The target is the Mrr-like N-terminal domain-containing restriction system protein from candidate division MSBL1, possibly just one domain of it: MHVASPNEYKEFRNTIKEVLSSAEEPMTWTEIKKKAKLKQKVPNNVWVRKMEKDIGLVRERSPKGTIWRLE

The starting binder is an antibody Fv, numbered sequentially along each chain: VH: QVQLPESGPRLVKPSETLSLTCSVSGESISTSGITWTWIRQHPGKGLEWIGNINYTGRTHYSPSLKTRLTISIDTSKNQFYLRLNSATAADTAVYYCAREMIKDSDYEDGYSLTDVWGQGTTVTVSS VL: DIVMTQSPLSLPVTPGEPASISCRSSQSVLASNGYSTLDWYLQKPGQSPQLLIYLASNRYSGVPDRFSGSGSGTYFTLKISRVEAEDVGVYYCMQRYGSVTTFGQGTKVEIK

The site spans target helices, strands and loops. Heavy CDR-H3 reaches Thr30, Lys33, Lys41 and Arg59, the light chain meets Pro63 and Lys64, and both chains contact Arg61. Binder residues are marked heavy or light, and unmarked ones are the target's. All structures and binding effects here are computed predictions, not experimental findings.

## Round 1

Is mutating heavy arginine 58 to glycine, light arginine 96 to asparagine and light valine 100 to tyrosine bad news for binding? No, the predicted news is neutral. Heavy Gly58 gives up a salt bridge with Glu60 but removes a positive charge near Arg69, while light Tyr100 adds a backbone hydrogen bond to Arg61. These effects may cancel, and the starting design stays.

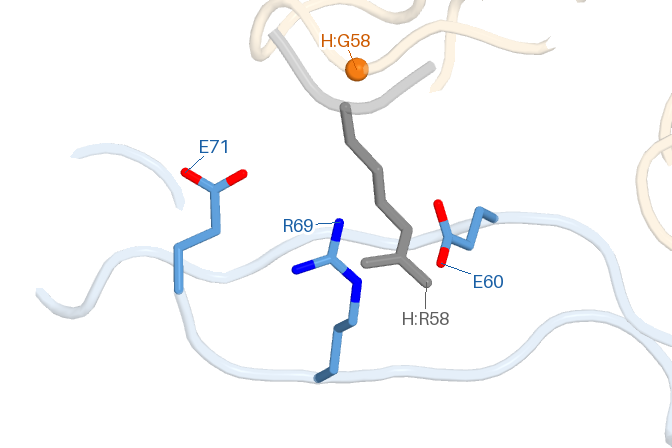
Heavy arginine 58 to glycine near Glu60, Arg69 and Glu71, with the old side chain gray, the new orange and target residues blue. The close-ups each come from a single predicted structure, whose polar contacts are dashed; the text follows the consensus of the predictions, so the two can differ.

## Round 2

Imagine mutating heavy serine 32 to glycine, heavy aspartate 106 to glutamate and light arginine 96 to alanine: how would affinity compare? Predicted affinity is higher, and all three carry forward. The contacts don't explain it: heavy Gly32 loses a hydrogen bond to Glu52, and heavy Glu106 finds no steady partner. Light Ala96 keeps its backbone bond to Arg61, and shedding a positive charge there may help.

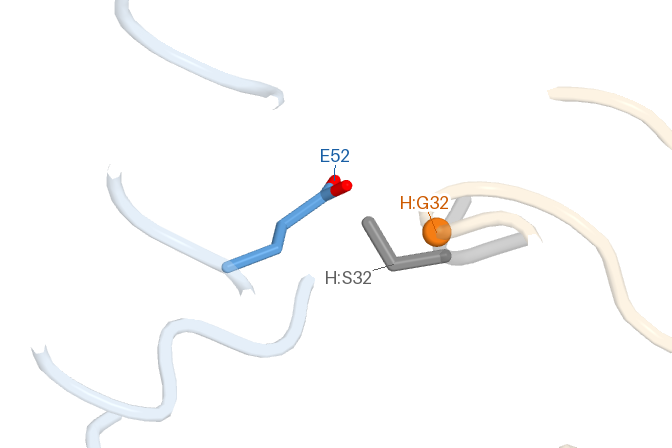
Heavy serine 32 to glycine beside Glu52.

## Round 3

Are heavy glycine 110 to serine and light serine 32 to glycine expected to increase affinity? No change is expected, and neither is kept. The backbone hydrogen bonds to Thr66 and Pro63 survive. Heavy Ser110 gains packing against Thr66 while light Gly32 loses it against Lys64, perhaps an even trade.

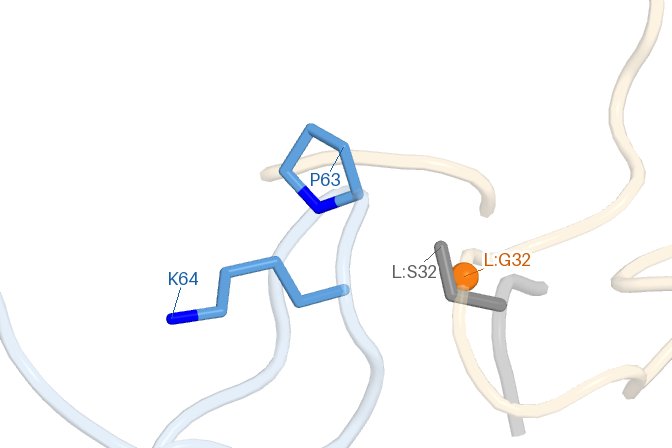
Light serine 32 to glycine beside Pro63 and Lys64.

## Round 4

How does heavy glycine 110 to serine with light asparagine 33 to aspartate fare against the best design so far? It fares worse in the prediction and is dropped. Heavy Ser110 again rests against Thr66, and light Asp33 gains packing and a backbone bond with Lys64. These added contacts leave the decline unexplained.

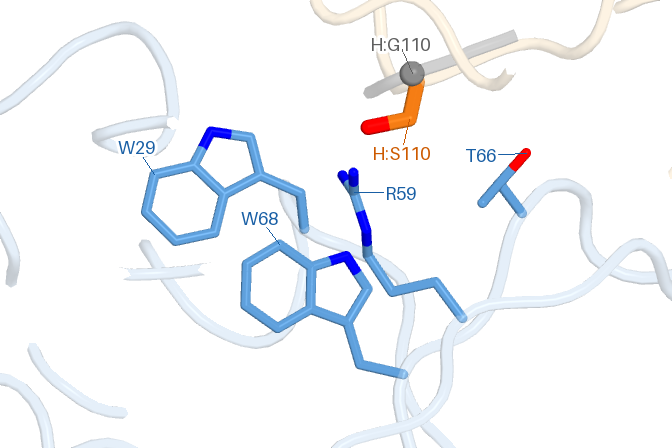
Heavy glycine 110 to serine near Trp29, Arg59, Thr66 and Trp68.

## Round 5

After heavy asparagine 52 to tryptophan and heavy tyrosine 107 to proline, does the binder hold on more or less avidly? Less avidly, the model suggests, so both are discarded. Heavy Trp52 leans against Glu60, but heavy Pro107 loses a faint touch with Val42, and heavy Gly110 loses its bond to Thr66. Proline's rigid backbone may distort CDR-H3.

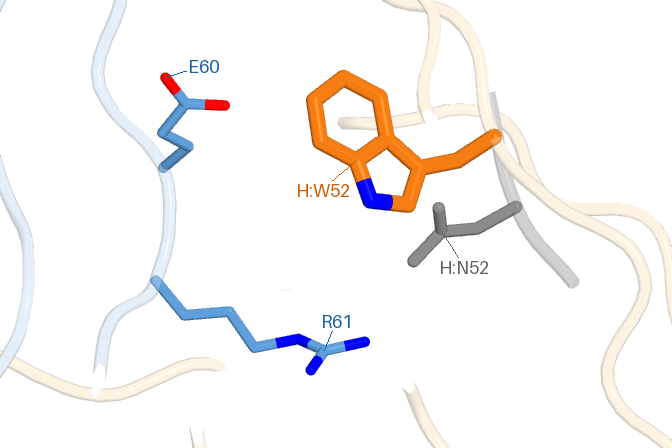
Heavy asparagine 52 to tryptophan beside Glu60 and Arg61.

## Round 6

Do heavy isoleucine 102 to methionine and heavy glycine 110 to lysine enhance affinity? No, predicted affinity is greatly diminished, and neither stays. The original residues pack against Arg59 and hydrogen-bond to Thr66, respectively, but the variant cannot be placed reliably. A long, positive lysine may fit poorly near Arg59, though methionine could share the blame.

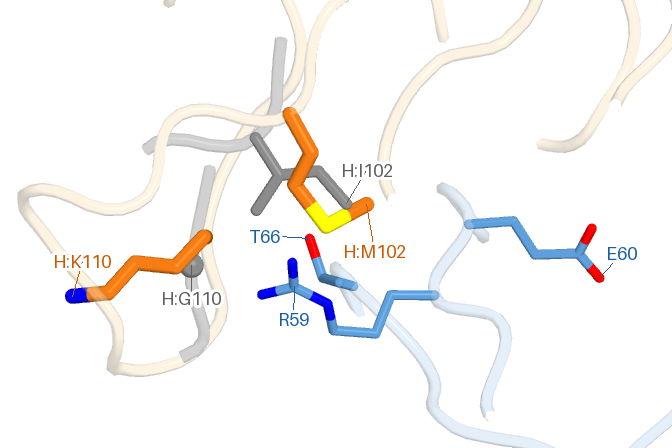
Heavy isoleucine 102 to methionine and heavy glycine 110 to lysine near Arg59, Glu60 and Thr66.

## Round 7

Do heavy arginine 58 to tyrosine, heavy serine 112 to glutamate and light alanine 96 to aspartate spell trouble? Yes, predicted binding suffers badly, and all are rejected. No dependable pose emerges. Tyrosine cannot form the Glu60 salt bridge, but round 1 tolerates that loss. Two new acids might instead crowd the space around Arg61, despite their complementary charge.

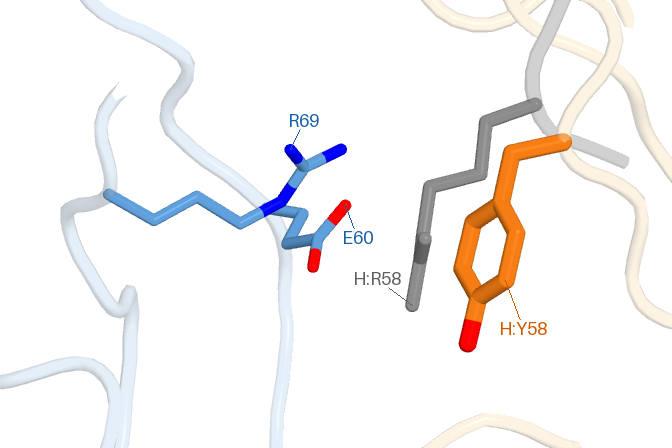
Heavy arginine 58 to tyrosine near Glu60 and Arg69.

## Round 8

Suppose the only mutations are heavy aspartate 104 to asparagine and heavy serine 112 to isoleucine: where does affinity land? Lower, by prediction, so neither is kept. Heavy Asn104 trades a salt bridge with Arg59 for hydrogen bonds to Arg59 and Asn45. Heavy Ile112 presses against Arg61, but heavy Gly110 loses its Thr66 bond. The lost polar contacts may outweigh the gains.

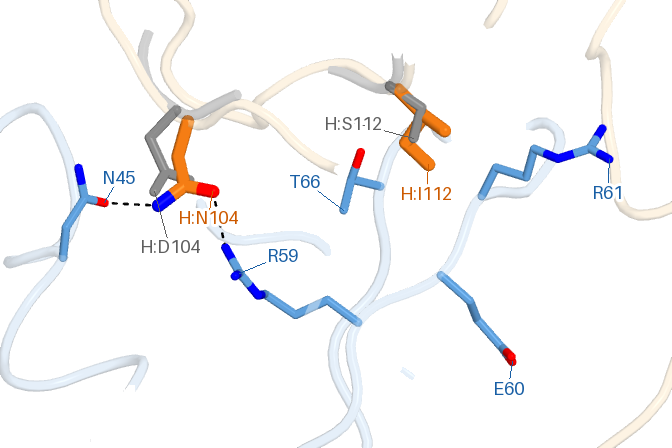
Heavy aspartate 104 to asparagine and heavy serine 112 to isoleucine near Asn45, Arg59, Arg61 and Thr66.

## Round 9

Should heavy glycine 32 to glutamine, heavy aspartate 109 to serine and light alanine 31 to asparagine raise affinity? No, a large decrease is expected, and all are dropped. The binder shifts, and heavy Ser109 meets Pro43 and Arg59 where aspartate hydrogen-bonds to Thr30. Light Asn31 has no steady contact, and light Ser32 loses its Pro63 bond. The aspartate may be an anchor, though it is not tested alone.

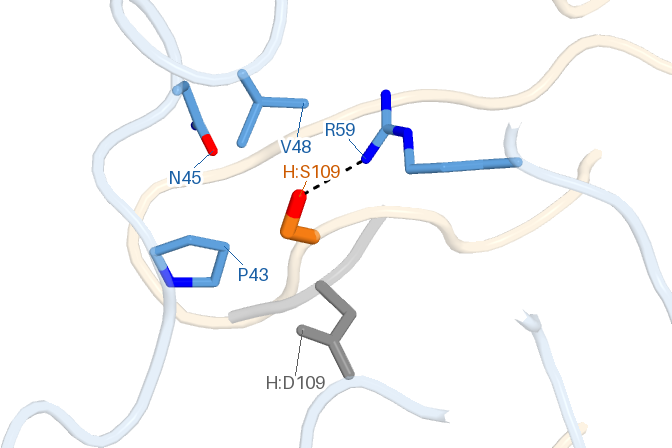
Heavy aspartate 109 to serine near Pro43, Asn45 and Arg59, with the old binder laid onto the new pose.

## Round 10

How does the variant with heavy tyrosine 107 to aspartate and light valine 100 to threonine fare? It is predicted to fare better and becomes the best design so far. Heavy Asp107 exchanges a glancing contact with Val42 for packing against Lys41, joined by heavy Glu106. An acid plausibly suits this lysine-bearing patch. Light Thr100 also adds a backbone bond to Arg61, so either mutation could be responsible.

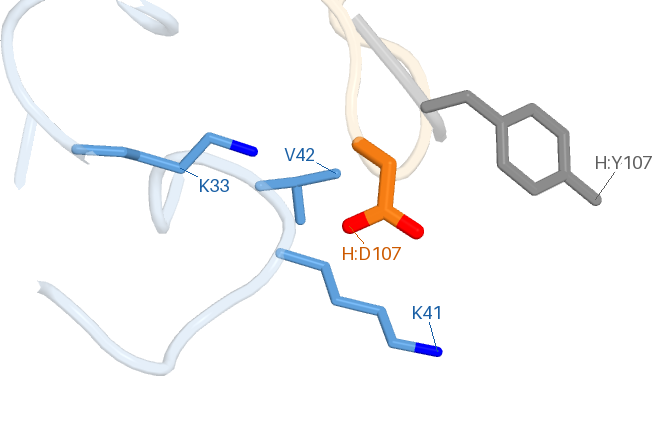
Heavy tyrosine 107 to aspartate near Lys33, Lys41 and Val42.

## Round 11

With heavy asparagine 54 to threonine, heavy tyrosine 111 to phenylalanine and light tyrosine 97 to valine, is binding tighter or looser? Far looser in the model, so none stays. Both heavy positions remain marginal contacts, while light Val97 only grazes Pro63, which tyrosine packs against. Aromatic rings pair well with proline, so that loss may matter. CDR-H3 also loses packing at Thr28, Lys41 and Pro43.

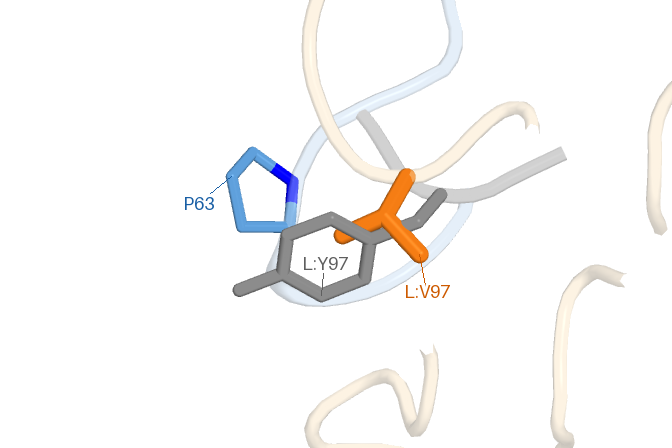
Light tyrosine 97 to valine beside Pro63.

## Round 12

Does the variant with heavy glycine 33 to glutamine and heavy glutamate 106 to aspartate show enhanced affinity? No, computed affinity is diminished, and it is set aside. Heavy Gln33 gains a hydrogen bond to Arg59, but the shorter heavy Asp106 scarcely reaches Lys41. Packing at Thr28 and Pro43 also disappears, perhaps because the added glutamine nudges the loops.

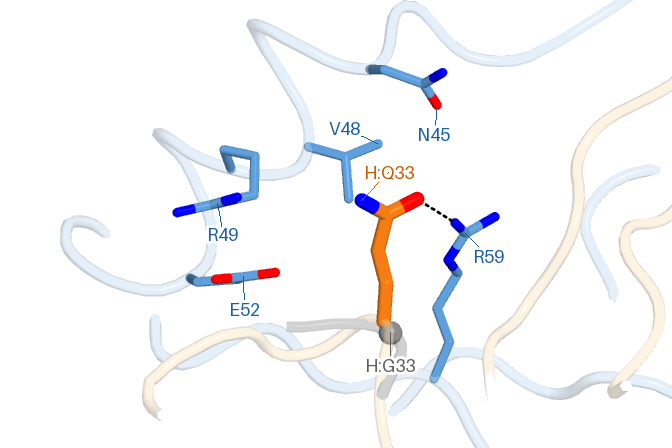
Heavy glycine 33 to glutamine near Arg49, Glu52 and Arg59.

## Round 13

Are heavy asparagine 54 to glycine and light tyrosine 97 to glutamine bad news? Yes, predicted binding suffers severely, and both are rejected. The model finds no trustworthy placement. Heavy Asn54 only brushes Val58, so losing the ring against Pro63 seems the likelier cause. Still, both positions also change together in round 11, so neither is isolated.

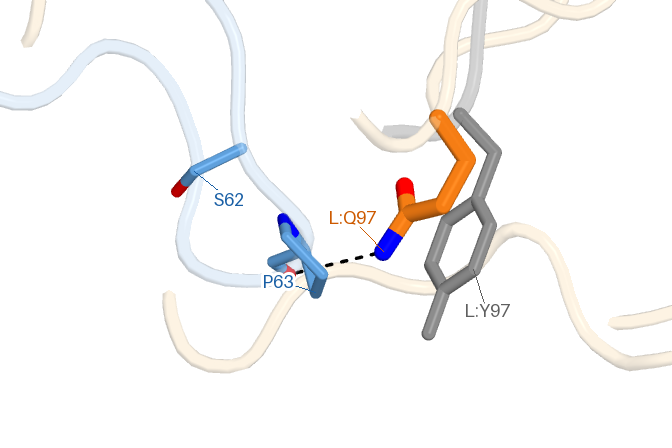
Light tyrosine 97 to glutamine beside Ser62 and Pro63.

## Round 14

Picture heavy glutamate 106 to leucine, heavy aspartate 107 to tryptophan and light threonine 100 to aspartate: how would affinity compare? Predicted affinity is comparable, and the best design so far stands. Both heavy positions let go of Lys41, while light Asp100 keeps the backbone bond to Arg61. A salt bridge gained between heavy Glu108 and Lys33 may compensate, suggesting the two original acids are replaceable.

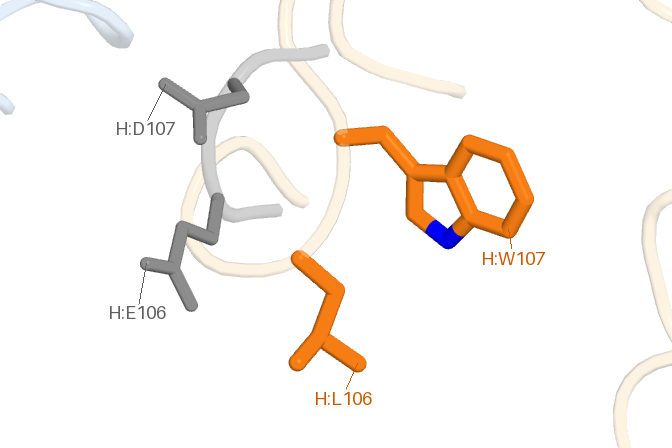
Heavy aspartate 107 to tryptophan and heavy glutamate 106 to leucine, with the old binder laid onto the new pose and no target residue close enough to draw.

## Round 15

Are heavy lysine 103 to isoleucine and light alanine 31 to threonine expected to increase affinity? Yes, an increase is expected, and both carry forward. Light Thr31 nestles against Pro63, Lys64 and Gly65, which alanine merely skims. Heavy position 103 has no steady contact either way, but removing its positive charge may suit this basic surface. Heavy Asp107 also gains a salt bridge with Lys33.

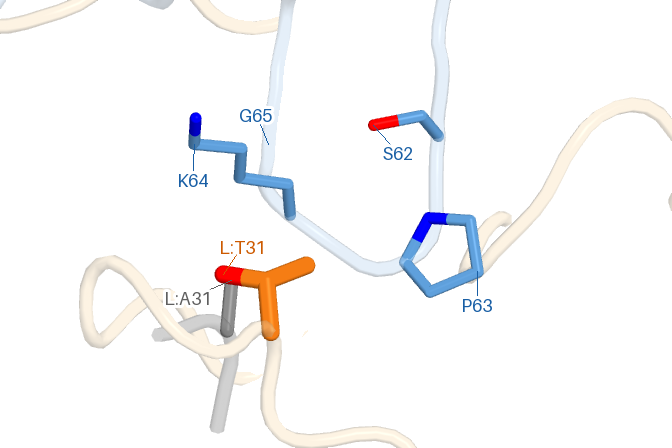
Light alanine 31 to threonine beside Ser62, Pro63, Lys64 and Gly65.

## Round 16

How do heavy glycine 110 to serine and light serine 32 to glycine fare on this background? Worse, the model predicts, so neither is kept. Both retain their backbone bonds, but heavy Ser110 packs against Thr66 while heavy Ile102 no longer does. Heavy Asp107 also loses its Lys33 salt bridge and Lys41 backbone bond. The pair, neutral in round 3, may now disturb a more closely fitted loop.

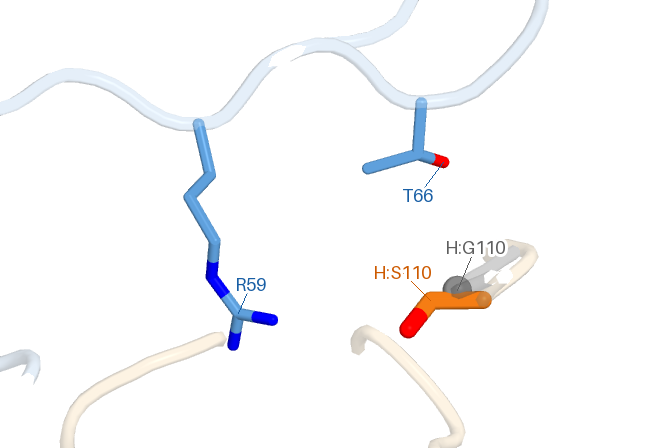
Heavy glycine 110 to serine near Arg59 and Thr66.

## What the target wants

The overall best design comes from round 15: VH: QVQLPESGPRLVKPSETLSLTCSVSGESISTGGITWTWIRQHPGKGLEWIGNINYTGRTHYSPSLKTRLTISIDTSKNQFYLRLNSATAADTAVYYCAREMIIDSEDEDGYSLTDVWGQGTTVTVSS VL: DIVMTQSPLSLPVTPGEPASISCRSSQSVLTSNGYSTLDWYLQKPGQSPQLLIYLASNRYSGVPDRFSGSGSGTYFTLKISRVEAEDVGVYYCMQAYGSTTTFGQGTKVEIK

It carries heavy Gly32, Ile103, Glu106 and Asp107, plus light Thr31, Ala96 and Thr100. Its predicted binding is far better than the start's, with moderate confidence in the interface.

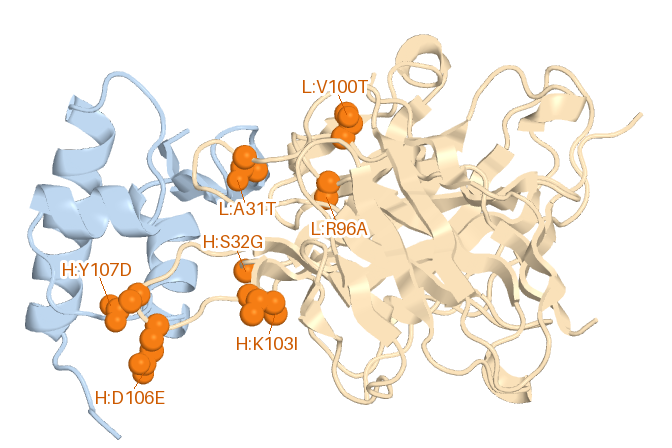
The whole final complex, with the target pale blue, the binder pale orange and side chains that differ from the start as orange spheres.

The predictions favor an acidic CDR-H3, with heavy Glu100 at Arg61, heavy Asp104 at Arg59 and heavy Asp109 at Thr28 through Thr30. Acids at heavy 106 and 107 suit Lys41 and Lys33 but appear replaceable. Heavy Ile102 supplies nonpolar packing, beside a compact heavy Gly110.

On the light chain, they favor small residues at 31 and 32 along the Pro63 loop, an aromatic ring at 97, and backbone hydrogen bonds from 96, 98 and 100 to Arg61.

Since mutations come in groups, the warnings are tentative: avoid enlarging heavy Gly110, neutralizing heavy Asp104 or Asp109, crowding Arg61 with extra acids, or replacing light Tyr97 and heavy Asn54 together.